Researcher: The target is a tetratricopeptide repeat protein from Leptospira, possibly just one domain of it. The site spans several helices and adjoining loops, and the binder is a nanobody.

Target sequence: MFRIAEEAYKDRRFYKAAESLRNFLVLYPGNSKKNRVLSLLKDCFLKLDRPEKALEVSLDLYKMEPTGEFGLESYLEAGRLLAKMGEIDQAKQIFSSICRQSYSRAMAEKAALEFSGIDLLSDGEESSPEGESCREK

Starting nanobody: EVQLVESGGGLVQPGGSLRLSCTASGMISSDNAMGWYRQAPGNQRELAATITSEGNINYADSVKGRFTISRDKNTVYLQMNSLKPEDTAVYYCHLAEIYNLLDPQFYWGQGTQVTVSS

Co-folded model of the target and the binder:
Amino acid sequence: MFRIAEEAYKDRRFYKAAESLRNFLVLYPGNSKKNRVLSLLKDCFLKLDRPEKALEVSLDLYKMEPTGEFGLESYLEAGRLLAKMGEIDQAKQIFSSICRQSYSRAMAEKAALEFSGIDLLSDGEESSPEGESCREK
Amino acid sequence: EVQLVESGGGLVQPGGSLRLSCTASGMISSDNAMGWYRQAPGNQRELAATITSEGNINYADSVKGRFTISRDKNTVYLQMNSLKPEDTAVYYCHLAEIYNLLDPQFYWGQGTQVTVSS
């Protein structure tokens, strides 16, 4: 079943690949390939220009590993997708949450850059000092 | 409000074992992750092991096969076997509340020292 979805993806049949991957998740909810299945499903939705669906999958990936680097990368991508969709306040909330997490300096720095980038584009003024407004709490 | 109480650190010889425990008290939602991070002098805090409320476990590569994380409700345990000098660090208990994905809350223990030395 997962091989069928991979073959469909390679053939650029992204809707069929996504359907197969969702069916896999329903039939095998505890399968060890769950991270790979969700990652490929996210890619399918990006190829289909469905950022709202890609966002849902990114958040599912985060929930599986909220404290690890893979999960935090997925959460960062969720923030980027929200910003691209015009949900600026929600994107800032996500970037601020990553910023406040002291256990990954690299991820906090990435989130601070994303947060500052939104401020610059939003009000047309000089951006906030890097990282400072991102950690306001 | 939420408090994390750690125990189980200490001094041990290479090849020895220690068992850490951490209990979270206060109002804790059903959608969370708990685990252990460690920080050696001069280094960044890094993941050792985590377990979600749904049972998803993640280990750092450096501890796989030697450390075992387990959980009983709001208490998390880290069994550390075959300890090496490189495992010397302050071990911090961590709770991530993820019921609100737009505003997750993170809590840290005060840390417990683990020292592995001959």
């Amino acid at each position: 079943m997962f091989r069928i979805a991979e073959e469909a993806y390679k053939d650029r049949r992204f809707y069929k690949a996504a359907e197969s991957l969702r069916n896999f998740l329903v039939l095998y909810p505890g399968n060890s390939k769950k991270n790979r299945v969700l990652s490929l499903l996210k890619d399918c939705f990006l190829k289909l220009d469905r950022p709202e669906k890609a966002l849902e999958v990114s958040l599912d990936l985060y929930k599986m590993e909220p404290t690890g680097e893979f999960g935090l990368e997925s959460y960062l991508e969720a923030g980027r997708l929200l910003a691209k969709m015009g949900e600026i306040d929600q994107a800032k909330q996500i970037f601020s949450s990553i910023c406040r997490q002291s256990y990954s300096r690299a991820m906090a720095e990435k989130a601070a850059l994303e947060f500052s980038g939104i401020d610059l584009l939003s009000d047309g003024e000089e951006s906030s000092p890097e990282g400072e407004s991102c950690r306001e709490k | 409000e939420v408090q994390l109480v750690e125990s189980g650190g200490g001094l041990v010889q290479p090849g020895g074992s220690l068992r850490l425990s951490c209990t979270a008290s206060g109002m804790i939602s059903s959608d969370n992750a708990m685990g252990w991070y460690r920080q050696a002098p001069g280094n960044q805090r890094e993941l050792a092991a985590t377990i979600t409320s749904e049972g998803n476990i993640n280990y750092a590569d450096s501890v796989k096969g030697r450390f075992t994380i387990s959980r009983d409700k709001n208490t998390v345990y880290l069994q550390m076997n075959s300890l090496k000098p490189e495992d010397t660090a302050v071990y911090y208990c961590h709770l991530a509340e993820i019921y609100n994905l737009l505003d997750p809350q993170f809590y840290w223990g005060q840390g417990t020292q683990v020292t592995v030395s001959s």

Modeller: All structures and binding outcomes here are computed, not measured. Numbering runs sequentially along each chain, without an antibody scheme. Each step is compared with the working design, meaning the best so far.

Researcher: Are leucine in place of the binder's Ile98 and serine in place of Pro104, both in CDR3, an improvement or a regression?

Modeller: A large predicted regression. Ile98 originally rests against the target's Tyr62, Lys63 and Pro66, and Pro104 against its Tyr75 and Ser97. The variant has no reliable pose, and neither replacement can be singled out.

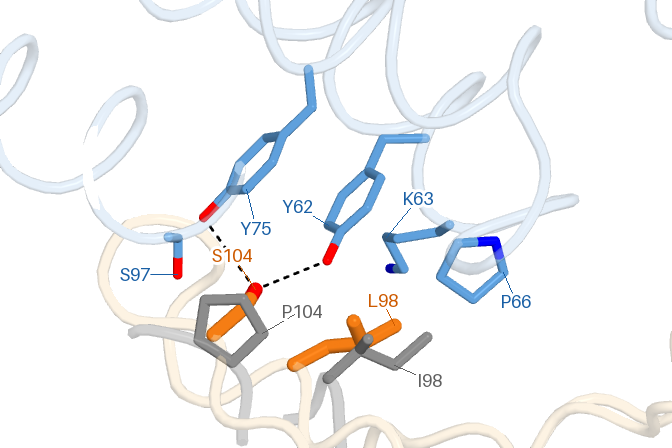
Leucine in place of Ile98 and serine in place of Pro104 near target Tyr62, Pro66 and Tyr75, with old side chains gray, new ones orange and target residues blue. The close-ups each come from a single predicted structure, whose polar contacts are dashed; only those that persist from model to model count as bonds in the text.

Researcher: Would methionine in place of Pro104, alone, change binding?

Modeller: Yes, it is predicted to be much weaker, with no convincing placement. Proline's ring may hold CDR3 in shape in a way flexible methionine cannot.

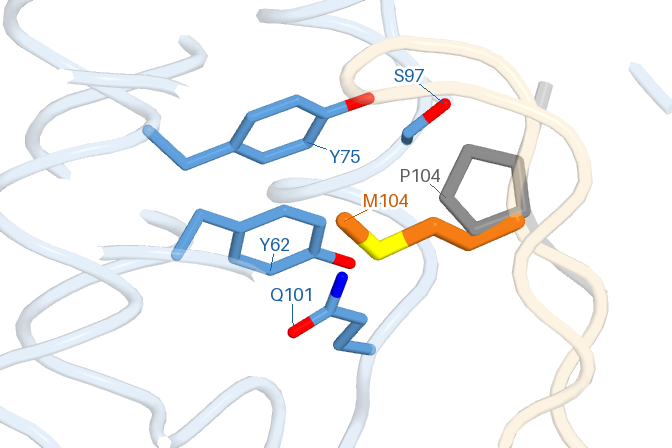
Methionine in place of Pro104, laid onto the earlier pose near target Tyr75 and Ser97.

Researcher: What affinity change is expected from glutamine in place of CDR3's Leu102?

Modeller: A large predicted decrease. Leucine lies against the target's Gln90 and Ile94, whereas the variant's position is uncertain. A polar amide probably suits Ile94's hydrocarbon surface poorly.

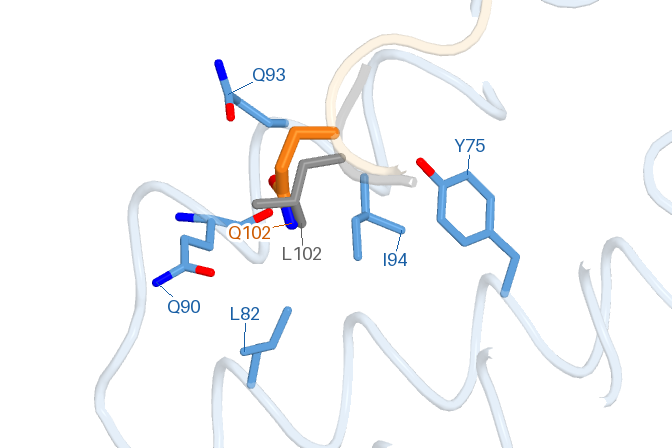
Glutamine in place of Leu102, near target Gln90 and Ile94.

Researcher: What is the verdict on tryptophan in place of CDR1's Asp31 with threonine in place of CDR3's Phe106?

Modeller: Very unfavourable, as modelled. Asp31 has no stable partner at this stage, while Phe106 meets the target's Gln101. No dependable pose emerges, and either replacement could be responsible.

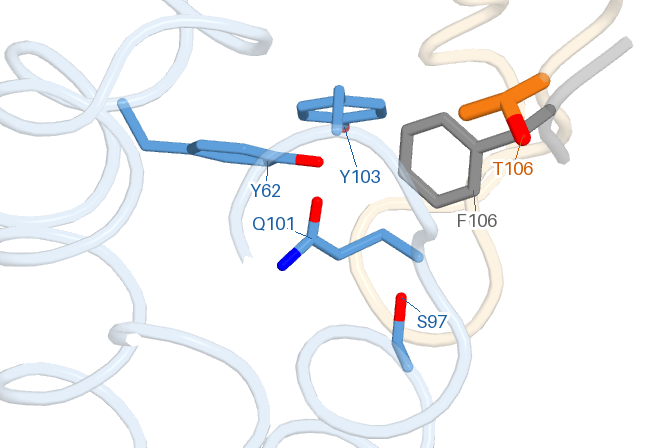
Threonine in place of Phe106, near target Gln101 and Tyr103.

Researcher: Is proline in place of Ile98 better or worse?

Modeller: Far worse in the prediction, and the pose is unresolved. Proline restricts the backbone and probably cannot reproduce isoleucine's reach across the target's Tyr62, Lys63 and Pro66.

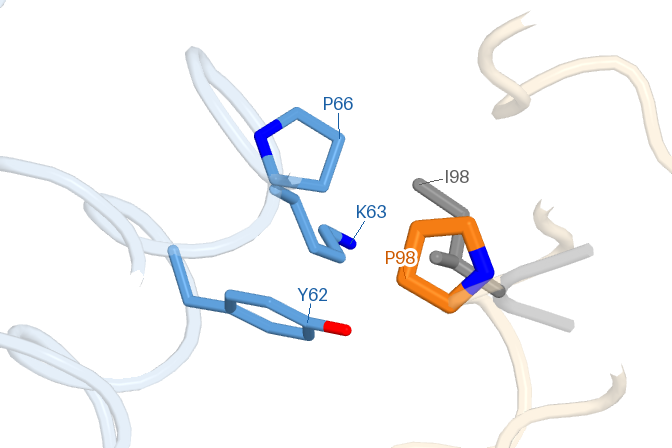
Proline in place of Ile98, near target Tyr62, Lys63 and Pro66.

Researcher: Would isoleucine in place of CDR2's Thr52 bind differently?

Modeller: Yes, much more weakly by prediction. Threonine sits against the target's Met64, while the variant finds no trustworthy placement. Extra bulk or the missing hydroxyl may be the cause. The starting nanobody remains the working design.

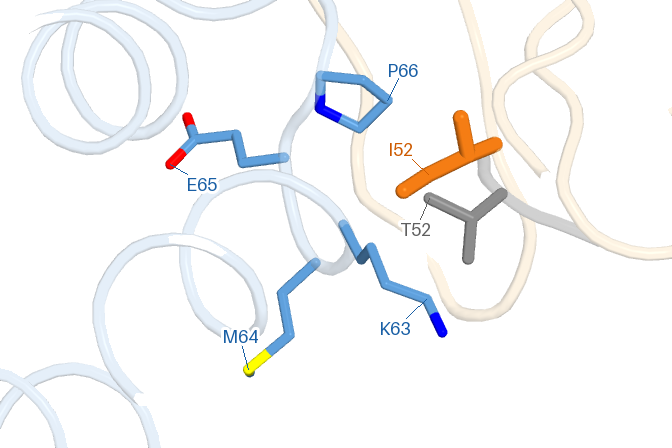
Isoleucine in place of Thr52, near target Met64 and Glu65.

Researcher: How does affinity change with valine in place of Ala96 and arginine in place of Tyr99, both in CDR3?

Modeller: An increase is expected. Alanine grazes the target's Thr67, and valine also brushes Tyr62 and Pro66. Neither residue at binder position 99 makes a lasting contact. The binder's Asp31 gains a salt bridge to target Lys63, though its Tyr37 and Asn58 lose some contacts. Credit cannot be divided, and both replacements enter the working design.

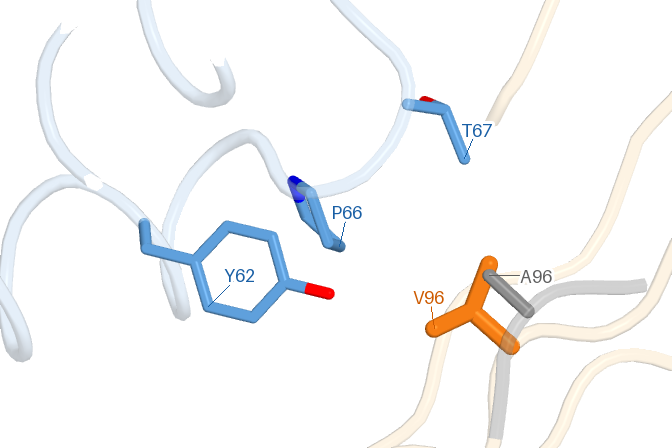
Valine in place of Ala96, near target Tyr62, Pro66 and Thr67.

Researcher: How would you judge isoleucine in place of CDR3's Leu101?

Modeller: Favourably: predicted binding rises, and it is carried forward. Both residues nestle against the target's Leu59, Tyr62 and Lys63, with a backbone hydrogen bond to Tyr75. The binder's Val96 now presses on target Thr67, so branching nearer the backbone may seat the loop better.

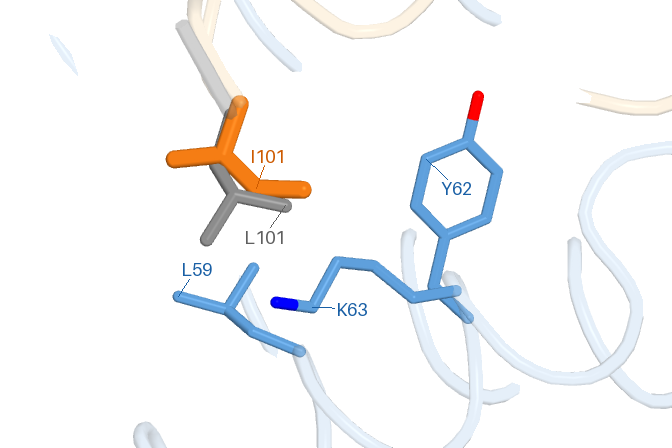
Isoleucine in place of Leu101, near target Leu59, Tyr62 and Lys63.

Researcher: Is glycine in place of CDR2's Glu54 a gain or a loss?

Modeller: Neither; it is modelled as on par and is not kept. Neither residue engages the target steadily, although the binder's Tyr37 loses its hydrogen bond to target Thr67's backbone.

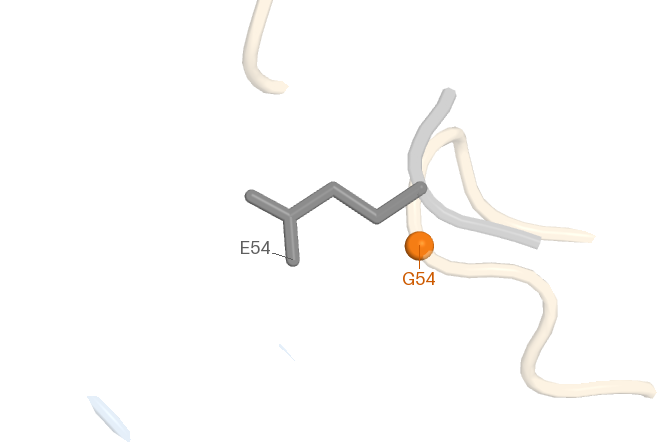
Glycine in place of Glu54, with no target residue close enough to draw.

Researcher: Would glutamine in place of Ile98 make a difference?

Modeller: Yes, predicted binding is far weaker. Isoleucine now touches the target's Lys63 and Pro66, but glutamine retains only Pro66. Lysine's hydrocarbon stem plausibly prefers a nonpolar neighbour.

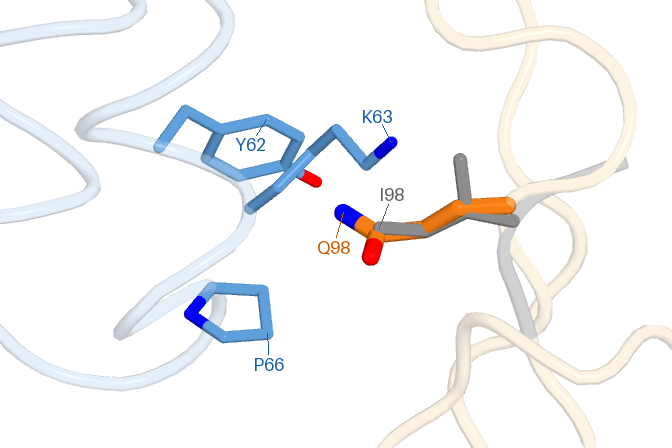
Glutamine in place of Ile98, near target Lys63 and Pro66.

Researcher: What happens to affinity with lysine in place of CDR3's Asp103?

Modeller: No change to speak of is expected, so aspartate stays. Its salt bridge to the target's Arg100 disappears, and lysine only skims Tyr75 and Gln93. That charge pair seems to contribute little.

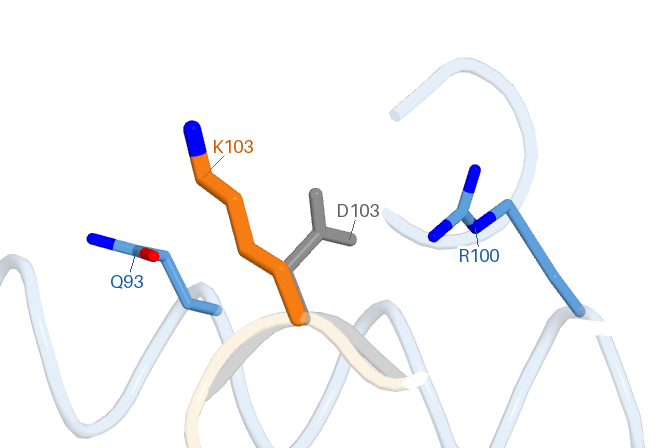
Lysine in place of Asp103, near target Gln93 and Arg100.

Researcher: And the verdict on threonine in place of CDR1's Ala33 with leucine in place of Ile101?

Modeller: Unfavourable; computed binding goes down. Threonine keeps alanine's contact with target Pro66, and leucine keeps isoleucine's partners, but the binder's Val96 comes off target Thr67. Undoing the earlier gain at position 101 could account for this, leaving threonine's effect unclear.

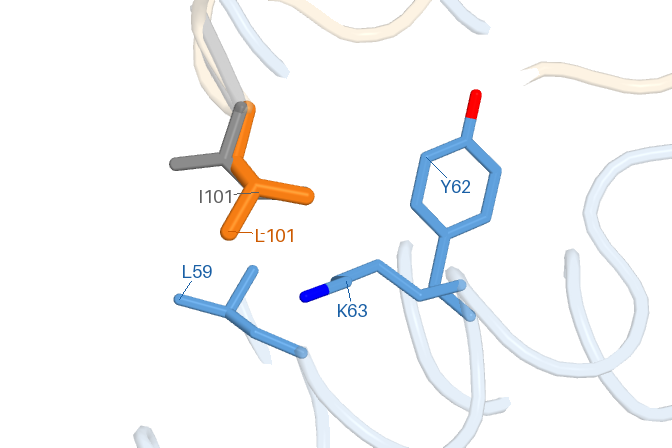
Leucine in place of Ile101, near target Leu59, Tyr62 and Lys63.

Researcher: Does leucine in place of Pro104 improve on the working design or fall behind?

Modeller: It falls far behind in the prediction. Proline here touches the target's Tyr62, and leucine adds Tyr75 and Ser97, while the binder's Ile98 loses target Lys63. The extra contacts apparently cannot substitute for proline's backbone constraint.

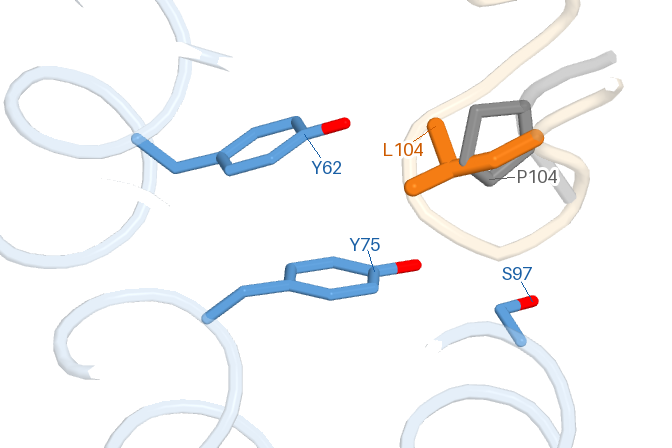
Leucine in place of Pro104, near target Tyr62, Tyr75 and Ser97.

Researcher: Would proline in place of Leu102 alter binding?

Modeller: Yes, it is modelled as much weaker. Proline keeps leucine's contacts with the target's Gln90, Gln93 and Ile94 and adds a backbone hydrogen bond to Tyr75. However, the pose moves: the binder's Ala33 leaves target Pro66, and its Glu54 pairs with target Lys63 but nears the like-charged Asp60. Proline may distort the loop.

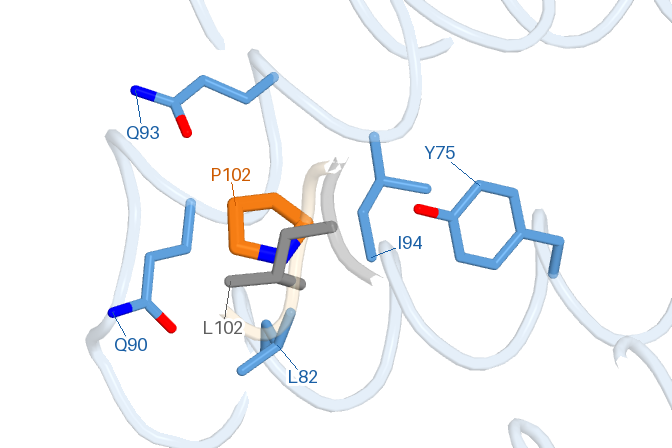
Proline in place of Leu102, near target Tyr75, Gln90, Gln93 and Ile94.

Researcher: What affinity change comes with serine in place of Ala33 and methionine in place of Pro104?

Modeller: A large expected decrease. Serine still meets target Pro66, and methionine adds Tyr75 to proline's Tyr62 contact, but the binder's Ile101 loses Tyr62. Methionine alone fares badly in the starting design, making it the likelier cause.

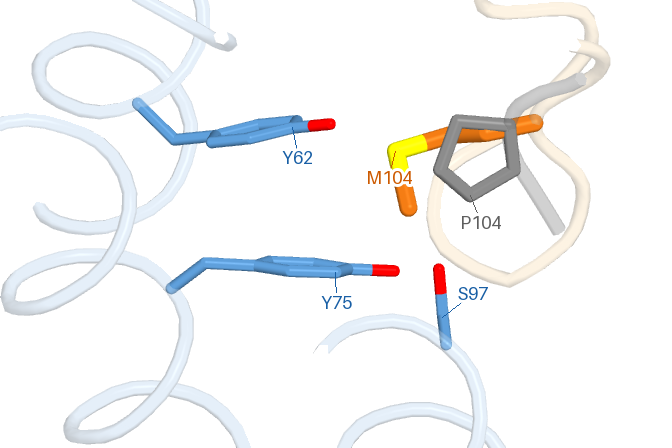
Methionine in place of Pro104, near target Tyr62, Tyr75 and Ser97.

Researcher: What is your verdict on tryptophan in place of Thr52?

Modeller: Strongly unfavourable for predicted binding. Threonine now only brushes the target's Lys63, Met64 and Pro66, whereas tryptophan leans on Lys63 and Pro66, and the binder's Leu102 loses target Gln93. Together with the isoleucine result, this suggests a need for something small or polar.

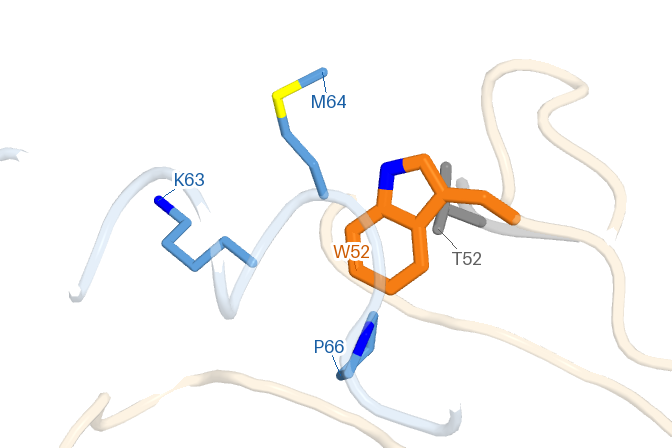
Tryptophan in place of Thr52, near target Lys63, Met64 and Pro66.

Researcher: Is methionine in place of Ile98 an advance or a setback?

Modeller: Neither; the prediction is level, so isoleucine stays. Methionine preserves contact with the target's Lys63 and Pro66 and adds Tyr62, though some contacts with Thr67 and Gln93 lapse elsewhere. Nonpolar reach seems to be what this position needs.

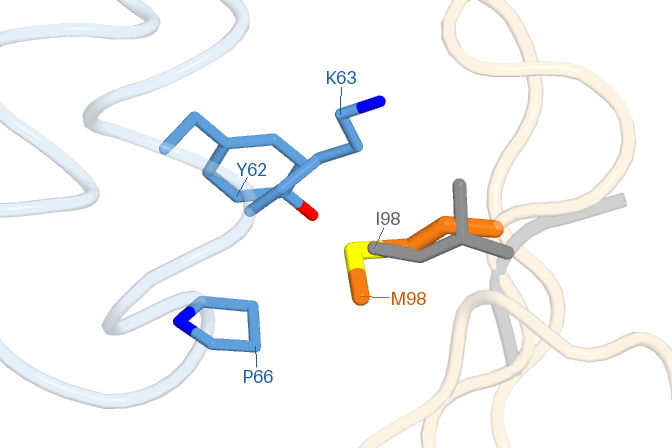
Methionine in place of Ile98, near target Tyr62, Lys63 and Pro66.

Researcher: Would asparagine in place of CDR3's His94 bind any differently?

Modeller: Yes, it is predicted to bind more strongly, and it is kept. Histidine hardly reaches the target's Thr67 and Tyr103, whereas asparagine rests against Tyr103 and hydrogen-bonds to it. The binder's Val96 and Phe106 also settle onto that tyrosine, and its Glu54 gains a salt bridge to target Lys34. Some contacts with Thr67 go, but the smaller amide plausibly lets the aromatic ring fit more snugly.

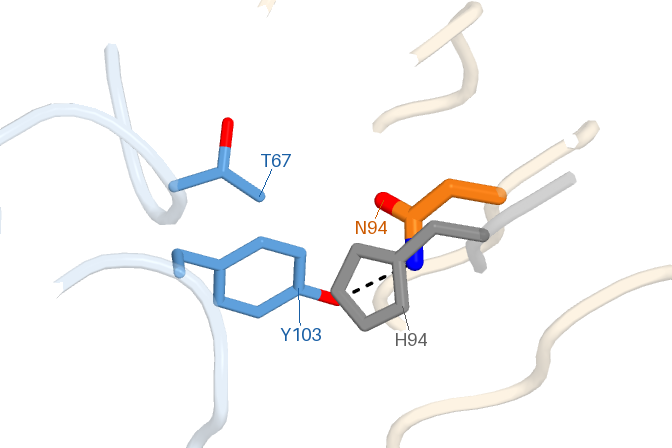
Asparagine in place of His94, near target Thr67 and Tyr103.

Researcher: Which design is best overall?

Modeller: The one combining Asn94, Val96, Arg99 and Ile101. It is predicted to bind far better than the start, with a confidently modelled interface.

Final nanobody: EVQLVESGGGLVQPGGSLRLSCTASGMISSDNAMGWYRQAPGNQRELAATITSEGNINYADSVKGRFTISRDKNTVYLQMNSLKPEDTAVYYCNLVEIRNILDPQFYWGQGTQVTVSS

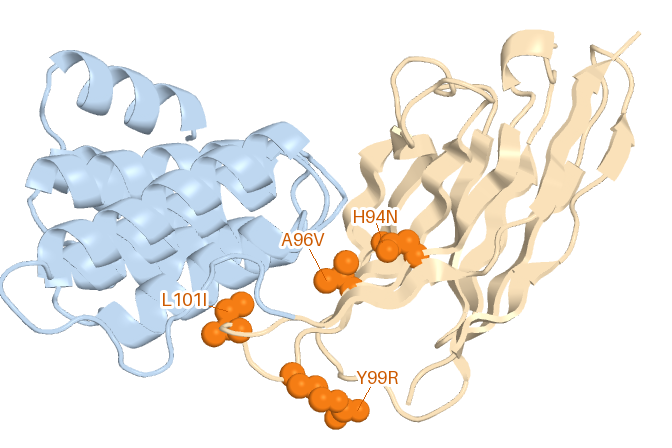
The final complex, with the target pale blue, the binder pale orange and side chains that differ from the start as orange spheres.

Researcher: So what does this target want from a binder?

Modeller: The predictions favour a nonpolar CDR3 with its shape preserved. That means isoleucine or methionine at binder position 98 and isoleucine at 101, covering the target's surface around Tyr62 and Lys63. It also means Leu102 against target Ile94, and Pro104 beside target Tyr62, Tyr75 and Ser97. Around target Tyr103, they favour a small hydrogen-bonding amide at binder position 94, with Tyr37, Val96, Phe106 and Trp108 packed alongside.

They disfavour glutamine or proline at binder positions 98 and 102, replacing Pro104, and larger hydrophobic residues instead of Thr52. The charges on the binder's Glu54 and Asp103 look dispensable in the design where they are varied, and extra contacts alone do not ensure better predicted binding.